# Side-chain preferences of an antibody Fv against hydroxymethylglutaryl-CoA reductase

The target is hydroxymethylglutaryl-CoA reductase from an Anaerolineae bacterium.

Target sequence: MPKVPAFLLKKLYVKDSLRATDDGFSLTIKNTLAPGTITHVRAVVLDGQEIAVERIAIGRGENQRPAVRITPQTPFIFNLNEEAQVWVKGTRLTAGRHQLLVKVTTKEVGDLDIPVEDEYRE

Starting Fv, with heavy (H:) and light (L:) chains each numbered sequentially: VH: QVQLQQSGPELVRPGVSVKISCKGSGHTSTLYVIHWVRQSHVKSLEWIGVIFFLNAITNYNQRFKGKATMTVDKSSSTAYLELARLTSEDSAIYYCSRHDLRDTTGTQYWGQGTTLTVSS VL: DIMLTQSPLSLPVSLGDQASISCRSSQGLLSFQGFDALEWYLQKPGQSPKLLIYKASNRASGVPDRFSGSGSGTDFILKISRVEAEDLGVYYCFQDLQSPYTFGGGTKLEIK

Predicted complex (target, then binder):
Amino acid sequence: MPKVPAFLLKKLYVKDSLRATDDGFSLTIKNTLAPGTITHVRAVVLDGQEIAVERIAIGRGENQRPAVRITPQTPFIFNLNEEAQVWVKGTRLTAGRHQLLVKVTTKEVGDLDIPVEDEYRE
Amino acid sequence: QVQLQQSGPELVRPGVSVKISCKGSGHTSTLYVIHWVRQSHVKSLEWIGVIFFLNAITNYNQRFKGKATMTVDKSSSTAYLELARLTSEDSAIYYCSRHDLRDTTGTQYWGQGTTLTVSS
Amino acid sequence: DIMLTQSPLSLPVSLGDQASISCRSSQGLLSFQGFDALEWYLQKPGQSPKLLIYKASNRASGVPDRFSGSGSGTDFILKISRVEAEDLGVYYCFQDLQSPYTFGGGTKLEIK
Repeated sequence: MPKVPAFLLKKLYVKDSLRATDDGFSLTIKNTLAPGTITHVRAVVLDGQEIAVERIAIGRGENQRPAVRITPQTPFIFNLNEEAQVWVKGTRLTAGRHQLLVKVTTKEVGDLDIPVEDEYRE
Repeated sequence: QVQLQQSGPELVRPGVSVKISCKGSGHTSTLYVIHWVRQSHVKSLEWIGVIFFLNAITNYNQRFKGKATMTVDKSSSTAYLELARLTSEDSAIYYCSRHDLRDTTGTQYWGQGTTLTVSS
Repeated sequence: DIMLTQSPLSLPVSLGDQASISCRSSQGLLSFQGFDALEWYLQKPGQSPKLLIYKASNRASGVPDRFSGSGSGTDFILKISRVEAEDLGVYYCFQDLQSPYTFGGGTKLEIK
């Protein structure tokens, strides 16, 4: 039986939040698990292809923070029930179904792989 | 060491409700889930559902929606399973199982089981 | 619901024998995260179930290395290289890929 059941991990993704941006796309996560401290963004995997961490940012609205600058010393604080956007640069989504993994490390529970499965419509 | 102590056996008539407890002891975080499982002679092992202890978010086996209600009491480190409108088909041994979110070793903690007998 | 079919239903052995137990799933168990969501449990008489194997092939803490899990997709095997008396009981496979999570029907390992 799973220690972090899929239903908890799936609640971290905000359904219907895949959106095009000027240079890529974004999605929204919501912390429904526990008070959280993101100490690393390890990767984003899009349809089986790993996105370089240098092309990833996390933030709220226009306050984007490069994923490479999220460290244990300068973590991204992600309180319970807060939303954040994950931005991916240099890759555009095609219309249709997509699968992603947002791979992060947290102080409180260690590594989490947030599954995203959603339809993107243009 | 984390230990789970379940409430004692229950012998009840059809139509009533029962509330089974699963009390944790030991010095541990609240970042864990409790799974509930039952075992009957007829159906063997059935998964009932899971509850996240910190905030009581649940996921039920659809077969047990309306039959089973999972709750937690953080002040007593106790999880509860309430079973409603009991019939003889609900006679089983009920287990709770604790799974810590940070665990990387496959460690699980199981209660000793609670025998429920529903008879006329 | 995902159905798990175990074989054999009963497996008589002599102590020291190798034992193999099969679990077949009605659909593939490969998770989005890249692992097979299949577990093995042992229930000894009068005891709660005990996790032996998770993610198809990983031994849980404290499980002897004579236990090994293998397989992928829909077909999984638990092997015991040399059966000891403490290994006797009923073995269950279990899937946690999708709700409702489900158990196999069990395989009783017993002395012949």

All structures and binding effects are computed rather than measured, and may be mistaken.

## The heavy-chain rim and the target's N-terminus

With H:Leu31Asn in place, the binder is predicted to fall far short of the starting design, which remains the baseline. In CDR-H1, H:Leu31 rests against Glu108 (target residues carry no prefix), whereas asparagine only grazes Ala34. Among other shifts, H:Arg102 loses its hydrogen bond to the Lys107 backbone. A polar amide seems a poor substitute for nonpolar packing here.

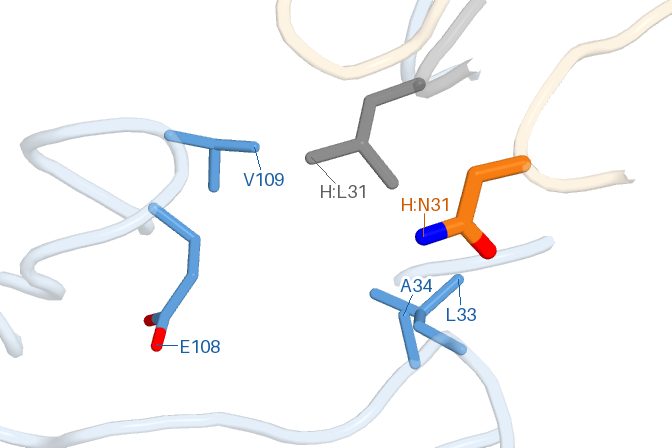
H:Leu31Asn near Leu33, Ala34, Glu108 and Val109, with the old side chain gray, the new one orange and target residues blue. These views use one predicted model apiece and draw its polar contacts as dashes; the text follows the consensus of the predictions, so the two can differ.

If H:Leu54Ile is applied, predicted binding stays about flat, and the baseline stands. This CDR-H2 residue exchanges packing on Ala34 for a glancing contact with Leu33, which suggests that the original contact contributes little.

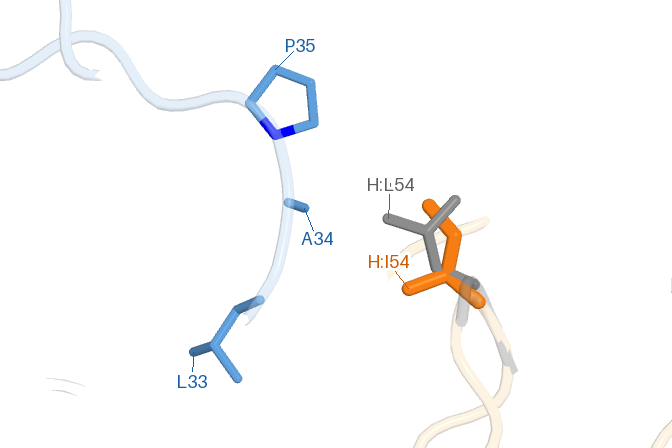
H:Leu54Ile beside target Leu33, Ala34 and Pro35.

Modelling of L:Asp96Tyr against the target places it above the baseline, and the mutation is carried forward. Both side chains meet Pro2 from CDR-L3, but an aromatic ring probably suits the nonpolar proline better than a carboxylate, which is costly to withdraw from water. Elsewhere, H:Val33 gains contact with Lys3, H:Val50 reaches Pro5 and L:Gln33 gains a hydrogen bond to Asp113, although L:Phe32 leaves Gln99.

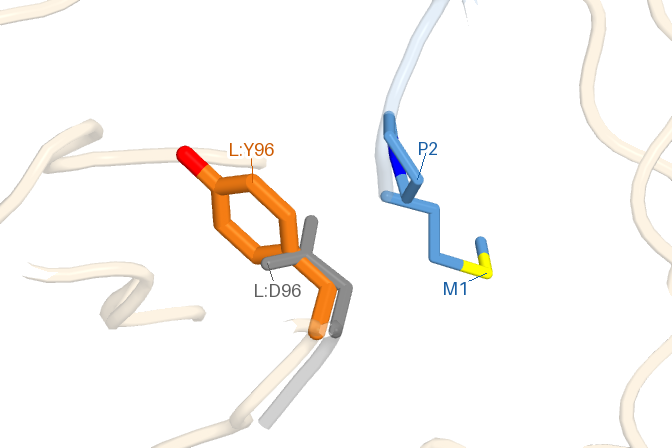
L:Asp96Tyr with target Met1 and Pro2.

With H:Val33Ser and L:Tyr96His together, the modelled association deteriorates sharply, and neither is kept. Serine replaces the packing of CDR-H1 valine on Lys3 and Pro5 with a hydrogen bond to the Lys3 backbone, while histidine still lies against Pro2. H:Arg102 also loses Val109. Polar bonding may not repay the lost nonpolar contact, but the two mutations cannot be judged separately.

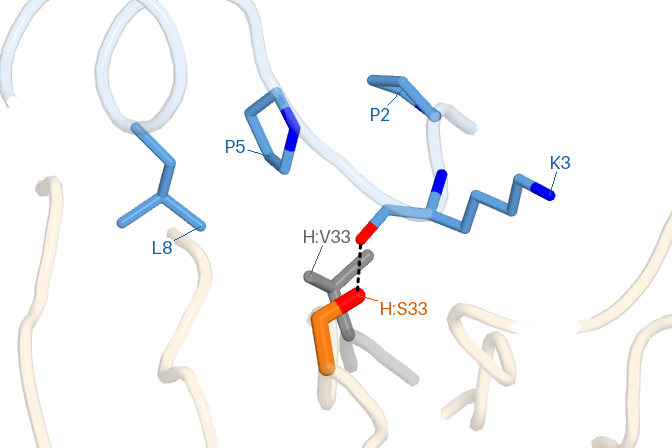
H:Val33Ser among target Pro2, Lys3, Pro5 and Leu8.

## CDR-H2, the target helix and the adjoining loops

Carrying H:Leu54Gln, the binder is expected roughly to match the baseline, so leucine stays. Glutamine brushes Leu33, Ala34 and Pro35 in place of the firmer contact with Ala34. Tolerance of a polar residue again implies that leucine does little here.

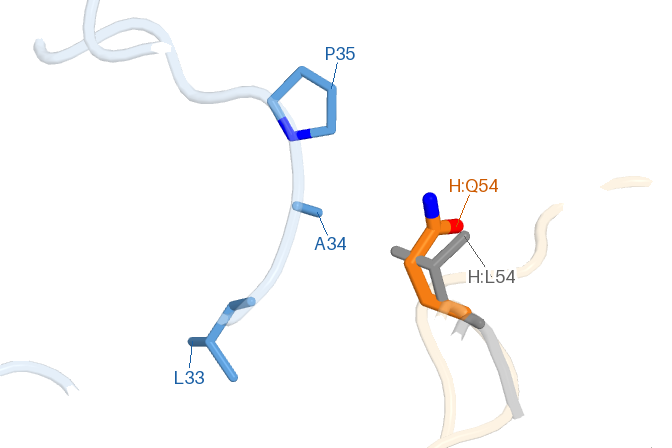
H:Leu54Gln beside target Leu33, Ala34 and Pro35.

When H:Ile57Glu and L:Ala56Val are applied, predicted binding goes up, and this mutant becomes the baseline. H:Ile57 lies along Phe7, Leu8 and Lys11 of the target helix; glutamate keeps only the Lys11 contact, but adds a salt bridge to it. Neither L:Ala56 nor its replacement in CDR-L2 touches the target consistently. The charge pair is therefore the likelier explanation, although this mutant does not isolate it.

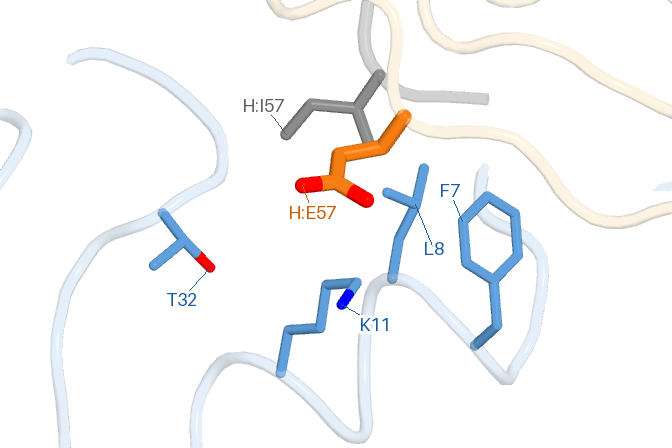
H:Ile57Glu with target Phe7, Leu8, Lys11 and Thr32.

The prediction for H:Thr58Ser puts it about level with the baseline, and threonine is retained. Both residues only skim Phe7, so the threonine methyl group appears to matter little.

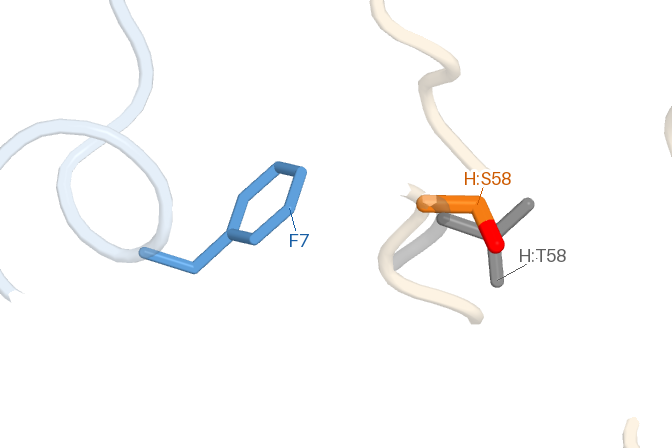
H:Thr58Ser next to target Phe7.

With H:Phe52Ile, the computed association weakens greatly, and the mutation is dropped. Phenylalanine spans Leu8 in the helix and Leu33 in a loop, whereas isoleucine meets only helix residues, Phe7 and Leu8. H:Glu57 also stops packing against Lys11. The broad ring may be needed to bridge the two hydrophobic surfaces.

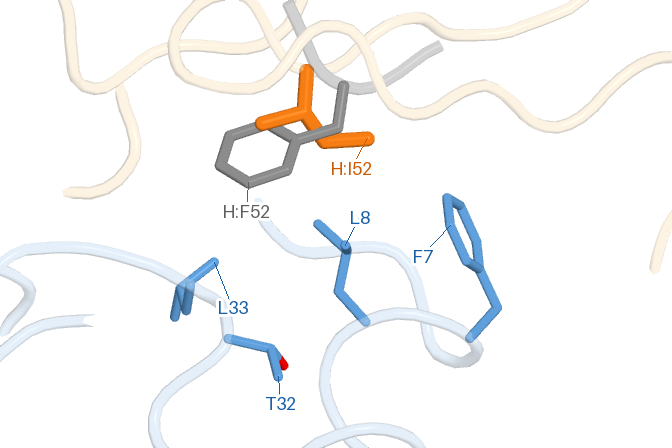
H:Phe52Ile among target Phe7, Leu8, Thr32 and Leu33.

With H:Leu31Phe and H:Leu54Phe in place, the binder is predicted to perform much like the baseline, which is unchanged. H:Leu31, by now resting on Ala34, gives way to a ring that also covers Leu33, Pro35 and Leu80. H:Phe54 settles against Leu80, which leucine only grazes. However, H:Leu101 loses Val109 and L:Gln33 loses a hydrogen bond to Asp113, so the added contacts may be offset elsewhere.

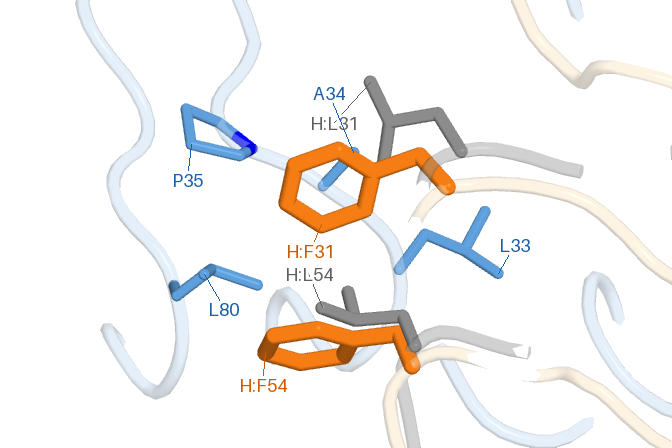
H:Leu31Phe and H:Leu54Phe with target Leu33, Ala34, Pro35 and Leu80.

## Heavy-chain contacts along the N-terminal segment

If H:Val33Tyr and H:Arg102Val are introduced, binding is expected to drop steeply, and both are discarded. In the baseline, H:Val33 contacts Lys3, while H:Arg102 in CDR-H3 lies against Glu108 and Val109 and hydrogen-bonds to the Glu108 backbone. The mutant cannot be placed reliably on the target, so crowding by tyrosine and loss of the arginine bond remain conjectures.

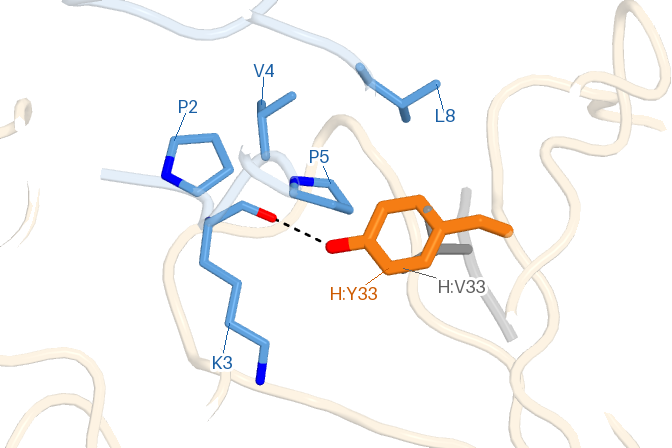
H:Val33Tyr with target Pro2, Lys3, Val4, Pro5 and Leu8.

Modelling places H:His35Ser below the baseline, so histidine stays. Its ring contacts Met1 and Pro2, and it hydrogen-bonds to the Pro2 backbone, whereas serine makes no lasting contact. Packing by H:Val33 on Lys3, H:Val37 on Met1 and H:Val50 on Pro5 disappears too, suggesting that histidine helps seat the whole N-terminal segment.

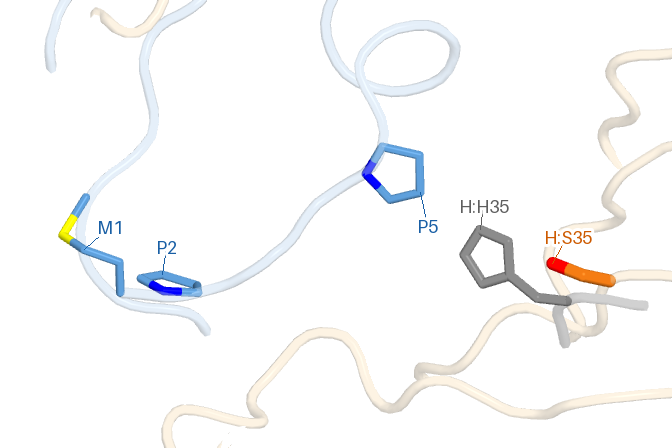
H:His35Ser near target Met1, Pro2 and Pro5.

With H:Val33Leu and H:Leu54Gly, the predicted association deteriorates markedly, and the baseline stands. H:Leu33 meets Pro5 where valine meets Lys3, and glycine gives up faint contacts with target Leu33 and Leu80. H:His35 loses its hold on Pro2, and H:Val37 leaves Met1. The larger leucine may displace the N-terminal segment, while glycine may loosen CDR-H2; either could be responsible.

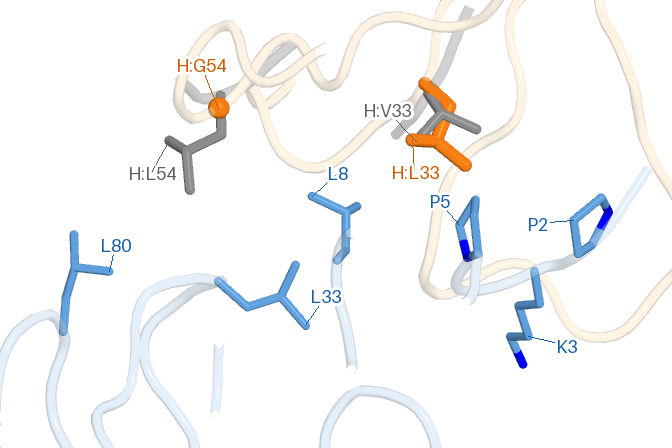
H:Val33Leu and H:Leu54Gly with target Pro2, Lys3, Pro5, Leu8, Leu33 and Leu80.

## The CDR-H2 face and the Glu108 loop

With H:Leu54Phe alone, the binder is predicted to outbind the baseline, and the mutation is adopted. Marginal contacts with Leu33 and Leu80 become packing against Pro35 and Leu80. The ring apparently fills a nonpolar patch that leucine, isoleucine and glutamine engage poorly. Since the same mutation brings no gain alongside H:Leu31Phe, that second ring seems to cancel its benefit.

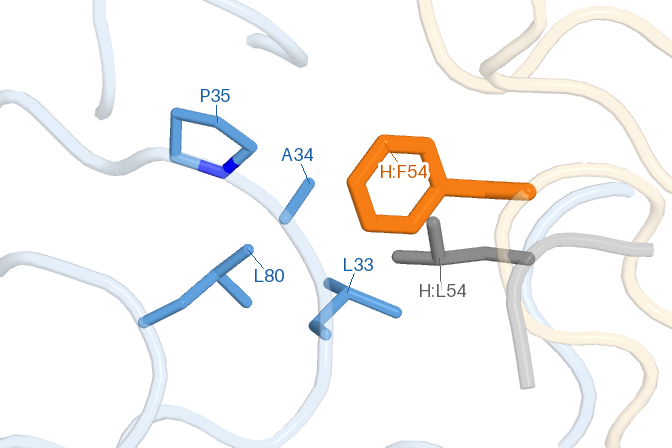
H:Leu54Phe beside target Leu33, Ala34, Pro35 and Leu80.

If H:Val50Leu is applied to this baseline, computed binding goes down, and valine is kept. Both residues touch Pro5 and Phe7, but in the mutant H:Val33 loses Lys3, and H:His35 loses both its packing and its hydrogen bond with Pro2. One extra carbon may be enough to nudge the N-terminal segment out of place.

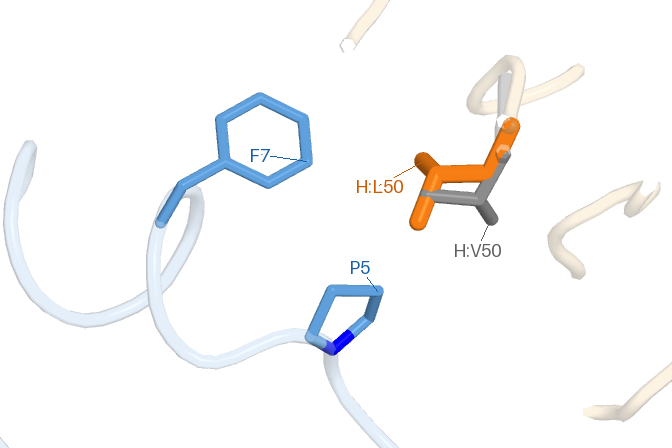
H:Val50Leu with target Pro5 and Phe7.

The prediction for H:Leu31Val with H:Arg102Ile falls far below the baseline, and neither is retained. Valine preserves the Ala34 contact. Isoleucine still touches Glu108, but lacks the arginine's backbone hydrogen bond and its reach to Val109; H:Leu101 also loses Val109, and H:Phe54 loses Pro35. The contacts point toward the arginine, although no single mutant confirms this.

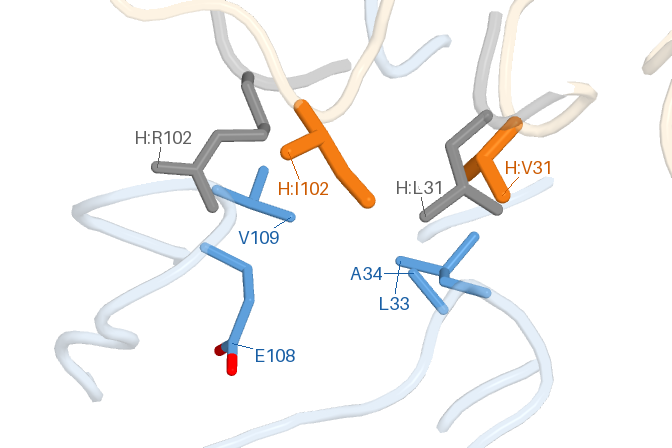
H:Arg102Ile and H:Leu31Val, with the old binder laid onto the new pose, near target Leu33, Ala34, Glu108 and Val109.

With H:Glu57Trp, the modelled association becomes much weaker, and glutamate stays. Tryptophan spreads over Leu8, Lys11 and Thr32 but cannot form the salt bridge to Lys11. Meanwhile H:Phe54 leaves Pro35 and H:Arg102 leaves Val109. Charge pairing appears more valuable here than hydrophobic bulk, consistent with the earlier replacement of isoleucine.

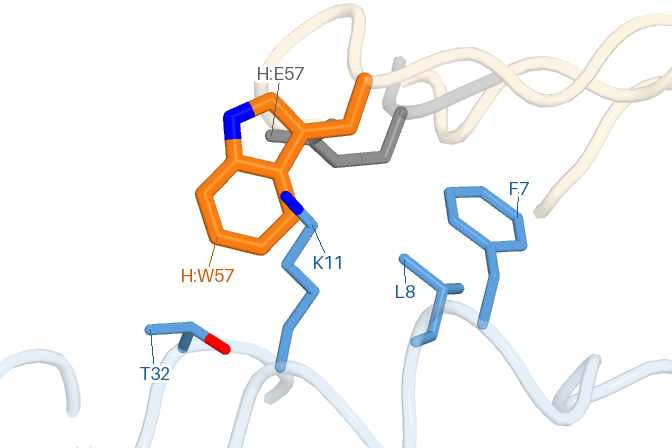
H:Glu57Trp among target Phe7, Leu8, Lys11 and Thr32.

## The interface as a whole

The best design combines H:Leu54Phe, H:Ile57Glu, L:Ala56Val and L:Asp96Tyr. It is predicted to bind far better than the starting Fv, through a confidently modelled interface.

Final sequence: VH: QVQLQQSGPELVRPGVSVKISCKGSGHTSTLYVIHWVRQSHVKSLEWIGVIFFFNAETNYNQRFKGKATMTVDKSSSTAYLELARLTSEDSAIYYCSRHDLRDTTGTQYWGQGTTLTVSS VL: DIMLTQSPLSLPVSLGDQASISCRSSQGLLSFQGFDALEWYLQKPGQSPKLLIYKVSNRASGVPDRFSGSGSGTDFILKISRVEAEDLGVYYCFQYLQSPYTFGGGTKLEIK

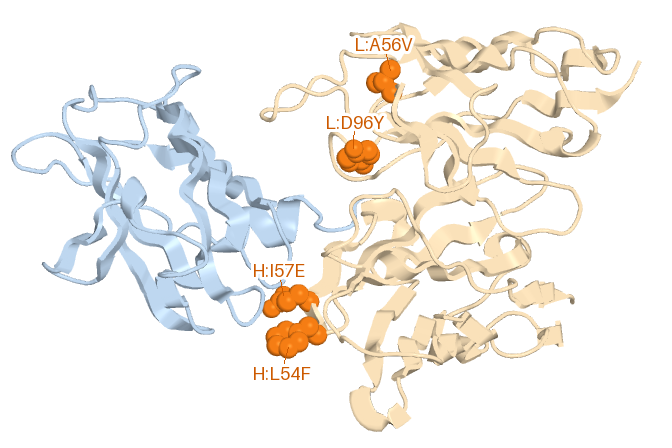
The final complex, with the target pale blue, the binder pale orange and side chains that differ from the start as orange spheres.

The predictions favor a binder that fits closely around the target's N-terminus, with an aromatic ring such as L:Tyr96 against Pro2, H:His35 bonding to the backbone, and compact nonpolar residues at H:Val50 and probably H:Val33. In CDR-H2, they favor the ring of H:Phe52 across Leu8 and Leu33, that of H:Phe54 on Pro35 and Leu80, and the acidic H:Glu57 opposite Lys11. Leucine remains the preferred residue at H:31, and the long, hydrogen-bonding H:Arg102 seems worth keeping beside Glu108 and Val109, though its evidence comes only from double mutants.

The predictions disfavor extra bulk beside Pro5, small polar replacements for H:Leu31 or H:His35, loss of the H:Phe52 ring, and exchange of the salt bridge for a large hydrophobic group. A side chain that touches more of the target is not necessarily expected to bind better, particularly when it costs other residues their contacts.